# Fitting a minibinder to a Pseudomonas immunity protein

The site on this Pseudomonas immunity protein posed a problem of mixed chemistry. Its largely helical surface set aromatic and aliphatic side chains, which are favorable to bury, beside amides and charges, which need water or a hydrogen-bond partner. An 87-residue minibinder had to accommodate both. All structures and binding changes here were computed, and none was observed experimentally.

Target sequence: MSYLESVIINEPIADVLTAFIPRVPYQTIDYLYVQFKFEVIANGELIEVYKQLFKDGVFVKNEKGQPMKGPNWSVPDFVTLNKYRADTLDTPSNPV

Starting binder: MKKKSRKISRKDLKIILKILKEIRKLGPIESMPEEKKEEVEIILSRMKNLKGALANYYFILIEYLRSGVLTSEQLNLYIKKLKKYLK

Predicted structure:
Amino acid sequence: MSYLESVIINEPIADVLTAFIPRVPYQTIDYLYVQFKFEVIANGELIEVYKQLFKDGVFVKNEKGQPMKGPNWSVPDFVTLNKYRADTLDTPSNPV
Amino acid sequence: MKKKSRKISRKDLKIILKILKEIRKLGPIESMPEEKKEEVEIILSRMKNLKGALANYYFILIEYLRSGVLTSEQLNLYIKKLKKYLK
């Protein structure tokens, strides 16, 4: 099971969106849910959670309408715990 | 039964399925000329007349088309998964 598949299947939708946006476009995350957990798409859950994250201040929009980290943004636990340490393919931009 | 949710109705999911099948019949999206992409946008715009979550899907799919991420593979997977879900 790939890192992305494990994250999509096991982690809350809000944490997935928080961890990957804005670096990964919303459309890419949508496709991952289509592939790995389609009920999230069919139930309309992904877009509802995304909108709620804006309401909660986790994301804000810049002057171009693009998502940015908001004042209530925090790193999700699965990232800080390095829970899915397959090969660090999706880990932080800071090389170690 | 699962939790009560704000999910897309089965009626609306069947409309989405029909629209996606129409787009699939236009041919491979990856090699589609710009004029055919306009046909896809017109077909997708029929979702705009639907309420709630379907209007959101219209905007999402238009953005996929414009950004070049809407592929035949994605379309086929969406159709396959949606057909299975509606069974």
């Amino acid at each position: 099971m790939s890192y992305l598949e494990s994250v999509i299947i096991n982690e809350p939708i809000a944490d997935v969106l928080t961890a990957f946006i804005p670096r990964v476009p919303y459309q890419t995350i949508d496709y991952l849910y289509v592939q790995f957990k389609f009920e999230v798409i069919a139930n309309g859950e992904l877009i509802e959670v995304y909108k709620q994250l804006f309401k909660d201040g986790v994301f804000v929009k810049n002057e171009k309408g693009q998502p940015m980290k908001g004042p209530n943004w925090s790193v999700p636990d699965f990232v800080t715990l390095n829970k899915y340490r397959a090969d660090t393919l999706d880990t932080p931009s800071n090389p170690v | 039964m699962k939790k009560k949710s704000r999910k897309i109705s089965r009626k609306d999911l069947k409309i989405i399925l029909k629209i996606l099948k129409e787009i699939r019949k236009l041919g491979p999206i990856e090699s589609m000329p710009e004029e055919k992409k306009e046909e896809v946008e017109i077909i997708l715009s029929r979702m705009k007349n639907l309420k709630g979550a379907l209007a959101n899907y219209y905007f999402i799919l238009i953005e996929y088309l414009r950004s070049g991420v809407l592929t035949s593979e994605q379309l086929n997977l969406y159709i396959k998964k949606l057909k299975k879900y509606l069974k």

The binder met the site mainly through its third and fourth helices. Every mutation below is in the binder and was made on the best design so far.

## Round 1: Y64Q+Y85L

The Y64Q+Y85L variant's predicted affinity sank below that of the starting design. Binder Y64 had packed against target Q27 and D30 and hydrogen-bonded to D30, while Y85 had covered target F38, E39 and A42 and bonded to N43. The variant could not be placed reliably, so neither tyrosine's share of the loss was clear.

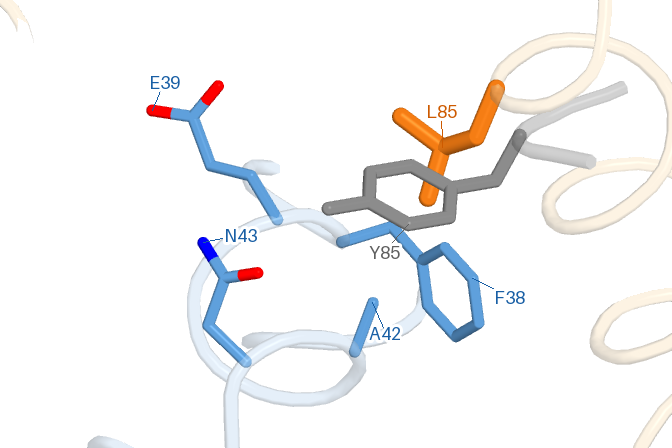
Y85L beside target F38, E39, A42 and N43, with the old side chain in gray, the new one in orange and the target in blue. Dashes in these pictures mark polar contacts in a single prediction; some don't hold up in repeat predictions, and the text doesn't count them.

## Round 2: Y57A+Y85N

Y57A+Y85N seemed to hurt binding in the model. Binder Y57, on helix 3, had rested on target I41 and hydrogen-bonded to its backbone. Replacing both it and Y85 with smaller residues probably gave up too much buried surface, though the modelled complex was too uncertain to confirm this.

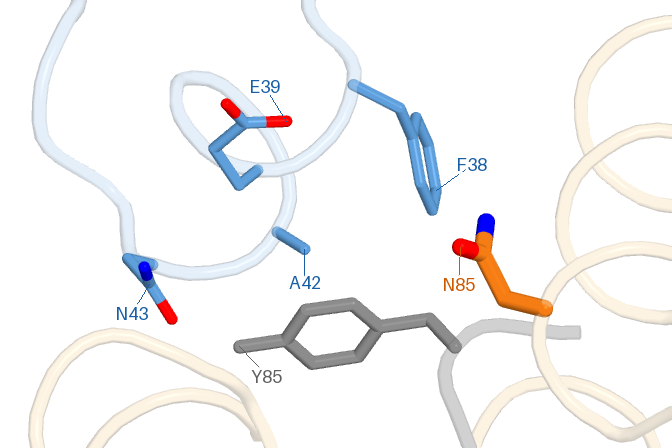
Y85N with target F38, E39, A42 and N43.

## Round 3: K7T

With the starting design as the baseline, K7T left predicted affinity about level. The loop lysine had only grazed target N43, whereas threonine hydrogen-bonded to its backbone. Such a bond may merely replace one to water, and the mutation was not kept.

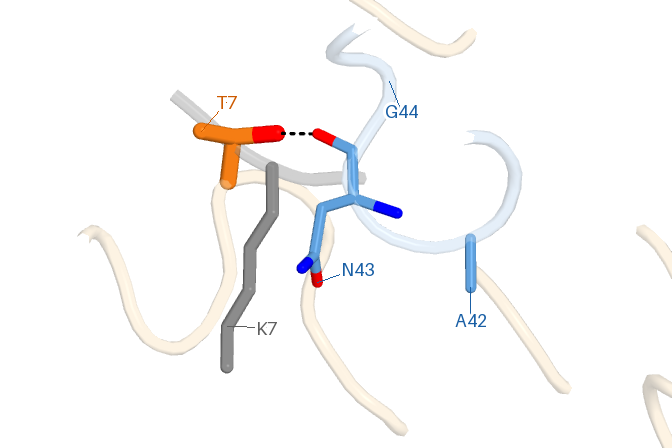
K7T with target A42, N43 and G44.

## Round 4: Y64N+Q74F

The Y64N+Q74F variant's computed affinity rose above the starting design's. On helix 3, asparagine kept the contact with target Q27 and the hydrogen bond to D30 with less bulk. On helix 4, phenylalanine packed against target Y31, as glutamine had, and also reached V34. A small amide plausibly suited the polar patch and a ring the greasier one. Both were carried forward, their contributions unseparated.

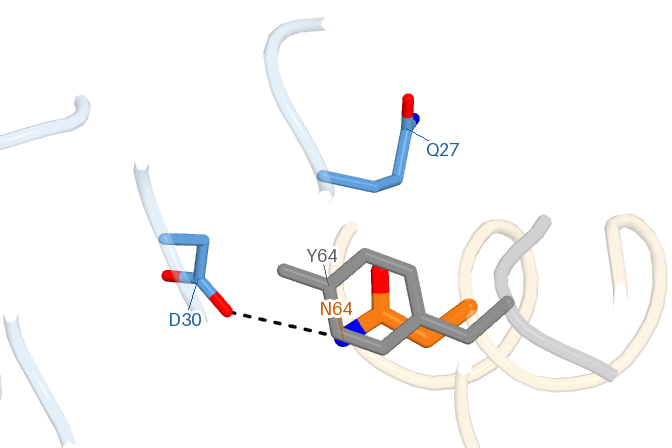
Y64N with target Q27 and D30.

## Round 5: Y57Q+L77K

Y57Q+L77K seemed to hurt predicted binding badly. Binder L77, on helix 4, had lain against target Y31, V34 and Q35, and Y57 against I41. No trustworthy pose emerged, but putting a charge and an amide against these largely nonpolar surfaces was a likely cost.

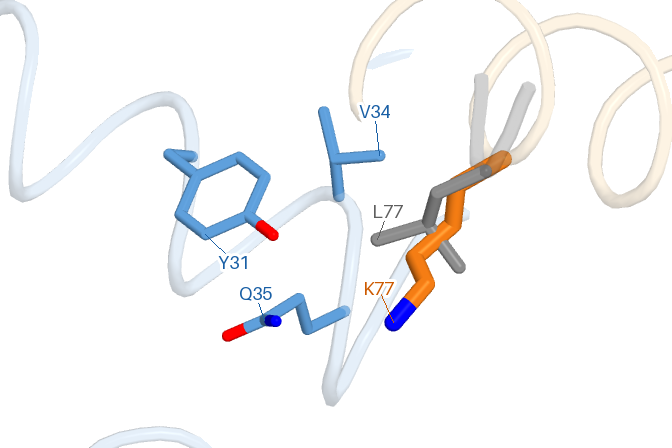
L77K with target Y31, V34 and Q35.

## Round 6: Y57F+L70F

Against the best design so far, Y57F+L70F raised predicted affinity, and both mutations were kept. Without its hydroxyl, binder residue 57 lost the backbone bond to target I41 but packed on both I41 and A42, suggesting that the ring mattered more than the bond. Loop residue 70 made no lasting target contact before or after, though it could have acted indirectly. Binder I8 shifted from target G44 to A42, and F74 left V34.

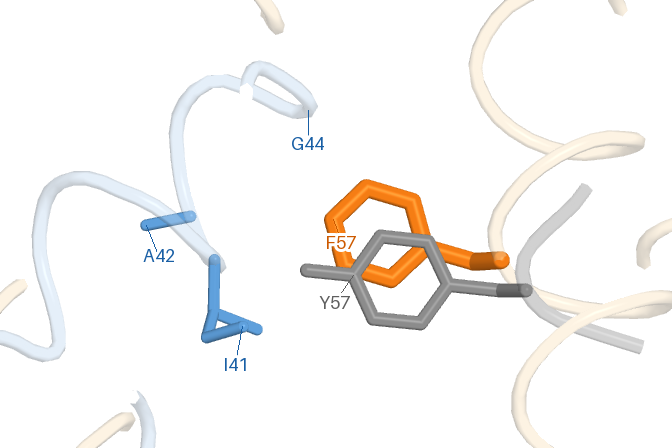
Y57F with target I41, A42 and G44.

## Round 7: L13Q+E73M

The L13Q+E73M variant's modelled affinity fell far below the best design so far. Glutamine on helix 1 retained leucine's packing on target A42 and added hydrogen bonds to the A42 backbone and N43. Binder I8 moved off A42 toward N43 and G44, and M73 lost glutamate's faint touch on target Y31. The new bonds may not have repaid the cost of burying an amide.

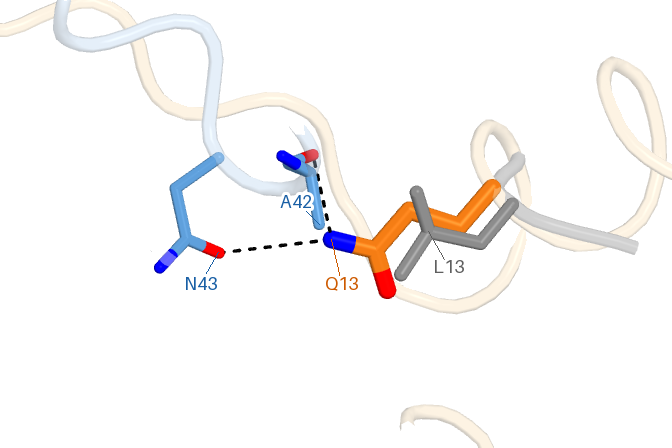
L13Q with target A42 and N43.

## Round 8: N56Y

N56Y appeared to weaken binding in the model. Asparagine on helix 3 had packed on target I47 and hydrogen-bonded to E48 and K51. Tyrosine kept I47 and K51 but lost E48, and binder Y78 came away from target I41. A compact amide, able to donate and accept, probably fitted the opposite charges better.

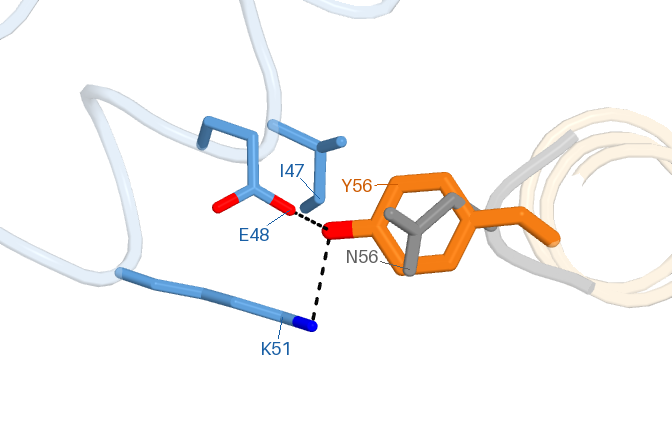
N56Y with target I47, E48 and K51.

## Round 9: I60V+N64Y

Relative to the best design so far, I60V+N64Y lowered predicted affinity sharply. Valine still met target I47, with one carbon fewer. The restored tyrosine packed on target Q27 and D30 but lacked asparagine's hydrogen bond, and binder L77 lost target Q35. Either mutation could have loosened the fit.

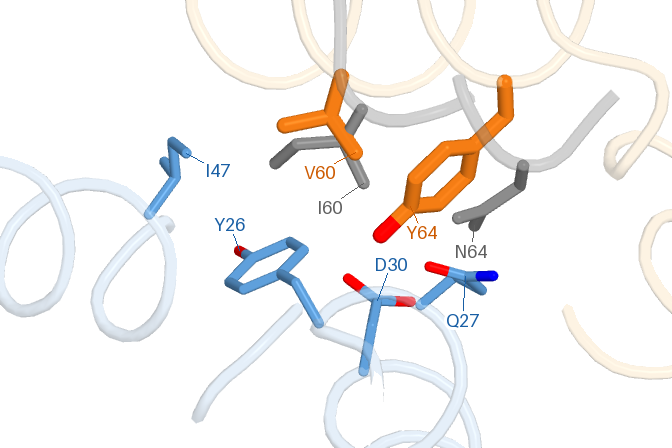
N64Y and I60V with target Y26, Q27, D30 and I47.

## Round 10: S67Y+V69I

The S67Y+V69I variant's affinity was predicted to drop below the best design so far. At the end of helix 3, tyrosine packed on target P25 and Q27, where serine had only brushed Q27. Isoleucine kept valine's contacts with target Q27 and Y31. These contacts did not explain the decline.

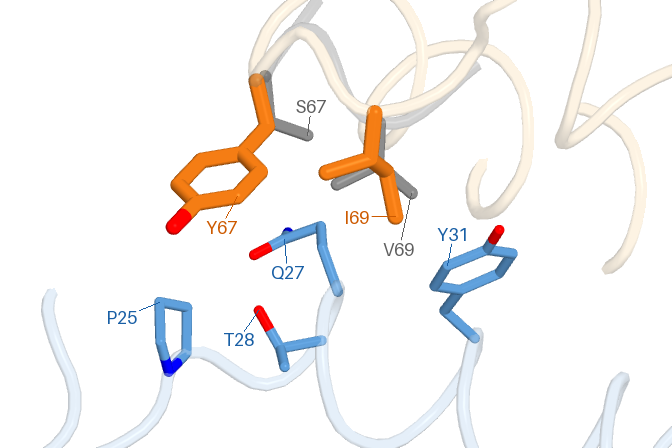
V69I and S67Y with target P25, Q27, T28 and Y31.

## Round 11: I60S+L82Y

I60S+L82Y seemed to do severe harm to modelled binding. Serine stayed against target I47 and hydrogen-bonded to Y26 and D30, while tyrosine extended leucine's packing on target F38 to A42. Among other shifts, binder L13 lost target A42 and N56 lost its bond to E48. Less nonpolar bulk at 60, crowding at 82, or both may have unsettled the interface.

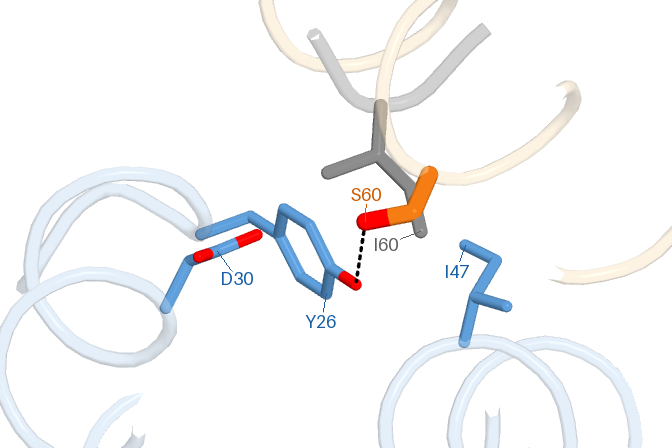
I60S with target Y26, D30 and I47.

## Round 12: V69A

With the best design so far as the baseline, V69A lowered computed affinity greatly. This binder loop valine had packed on target Q27 and Y31, but alanine scarcely reached Q27. Binder I8 also lost target A42. Valine's branched side chain evidently filled space that a methyl group could not.

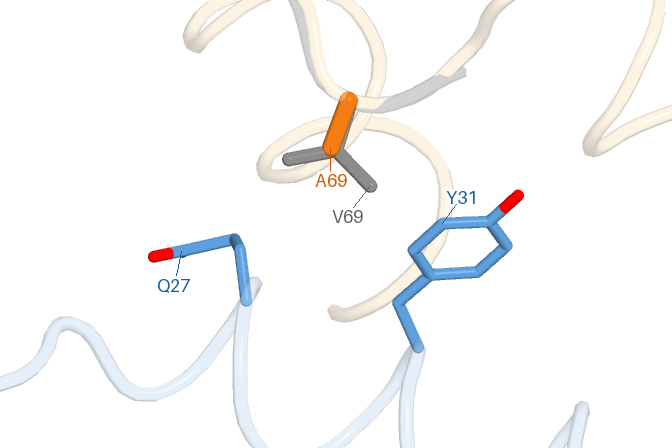
V69A with target Q27 and Y31.

## Round 13: N64R

The N64R variant's predicted affinity slipped below the best design so far. Arginine might have paired with target D30, but it bonded to the Q27 backbone instead. Binder L13 and I60 lost their packing on target A42 and I47, and N56 its bond to K51. The side chain was probably too long to take asparagine's place.

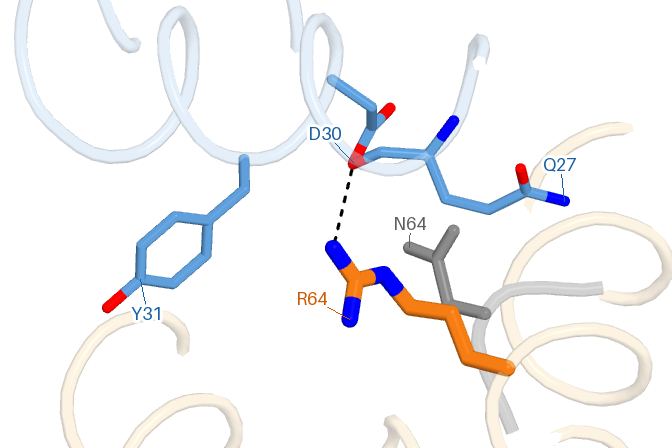
N64R with target Q27, D30 and Y31.

## Round 14: I60Q+E73S

I60Q+E73S looked very damaging to predicted binding. Where isoleucine had packed on target I47, glutamine only skimmed Y26, D30, I41, L46 and I47. S73 had no stable target contact, and binder I8 lost A42. Since E73 had hardly met the target, a polar group in the mostly hydrophobic surroundings of 60 was the likelier cause.

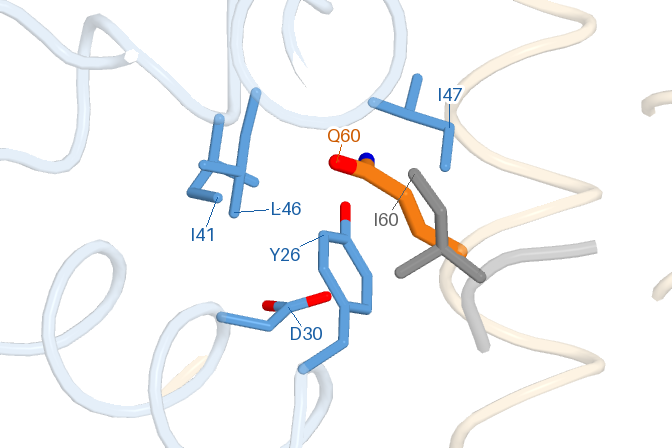
I60Q with target Y26, D30, I41, L46 and I47.

## Round 15: I8V

Compared with the best design so far, I8V raised predicted affinity and was carried forward. Both side chains packed on target A42 and N43, so the contacts left the gain unexplained. The smaller one may have settled more easily in the binder's N-terminal loop.

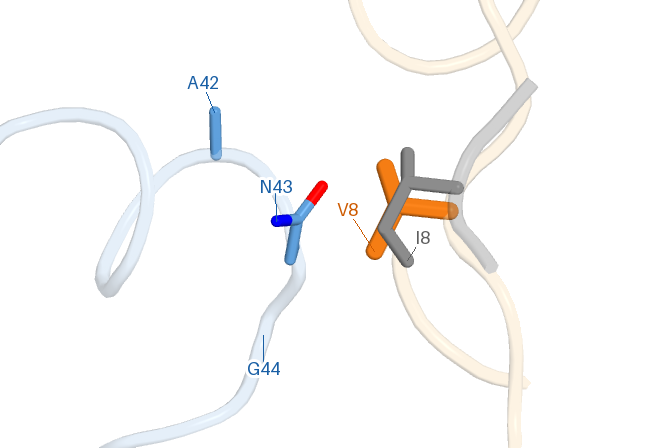
I8V with target A42, N43 and G44.

## Round 16: L13I+L82M

The L13I+L82M variant's computed affinity sank far below the best design so far. Methionine still packed on target F38, but I13 no longer held target A42, and binder V8 lost N43. Branching closer to the backbone may have shortened residue 13's reach, although methionine could also have contributed.

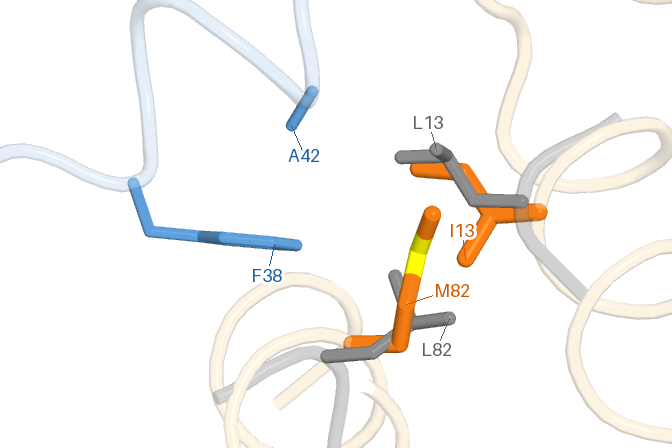
L82M and L13I with target F38 and A42.

## Round 17: A55S+N64Y

A55S+N64Y seemed to hurt binding heavily in the model. Binder residue 55 made no consistent target contact in either form. Y64 kept the bond to target D30, packed on Q27 and D30, and bonded to the Q27 backbone, yet binder V69 lost Q27 and L77 lost Q35. The ring may have displaced its neighbors, though an effect of serine on helix 3 remained possible.

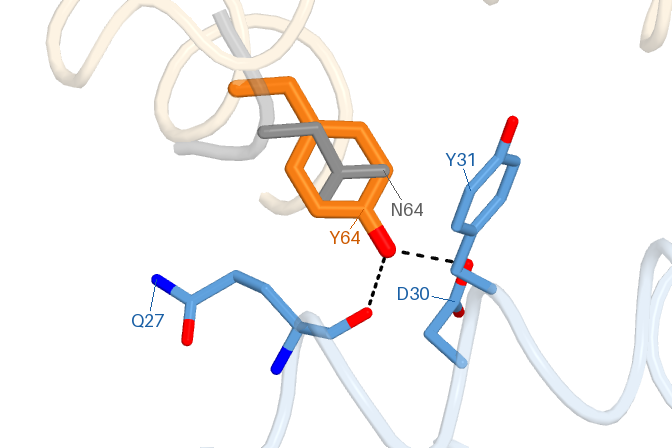
N64Y with target Q27, D30 and Y31.

## What the target wants

The best design overall came from round 15 and carried I8V+Y57F+Y64N+L70F+Q74F. It had a confidently modelled interface and was predicted to bind far better than the start.

Final binder: MKKKSRKVSRKDLKIILKILKEIRKLGPIESMPEEKKEEVEIILSRMKNLKGALANFYFILIENLRSGVFTSEFLNLYIKKLKKYLK

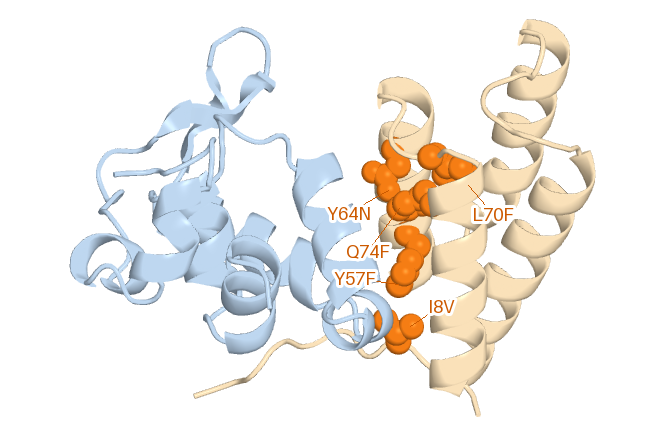
The whole final complex, with the target in pale blue, the binder in pale orange and side chains that differ from the start as orange spheres.

The predictions favored well-fitted nonpolar side chains over most of the site: binder F57 on target I41 and A42, I60 on Y26 and I47, V69 on Q27 and Y31, and V8 and L13 on A42. Along helix 4, binder F74, L77, Y78, L82 and Y85 covered the target from Y31 to A42, with K81 and Y85 adding hydrogen bonds to the Q35 backbone and N43. At the charged spots the predictions favored short amides, with binder N56 facing target E48 and K51, and N64 facing D30.

The predictions argued against bulky residues at binder positions 56 and 64 and against alanine at 69, with single mutations supporting each warning. Paired mutations suggested, less firmly, keeping the rings at 57 and 85 and avoiding polar residues at 13, 60 and 77. Extra hydrogen bonds did not reliably improve predicted affinity, especially when packing elsewhere was lost.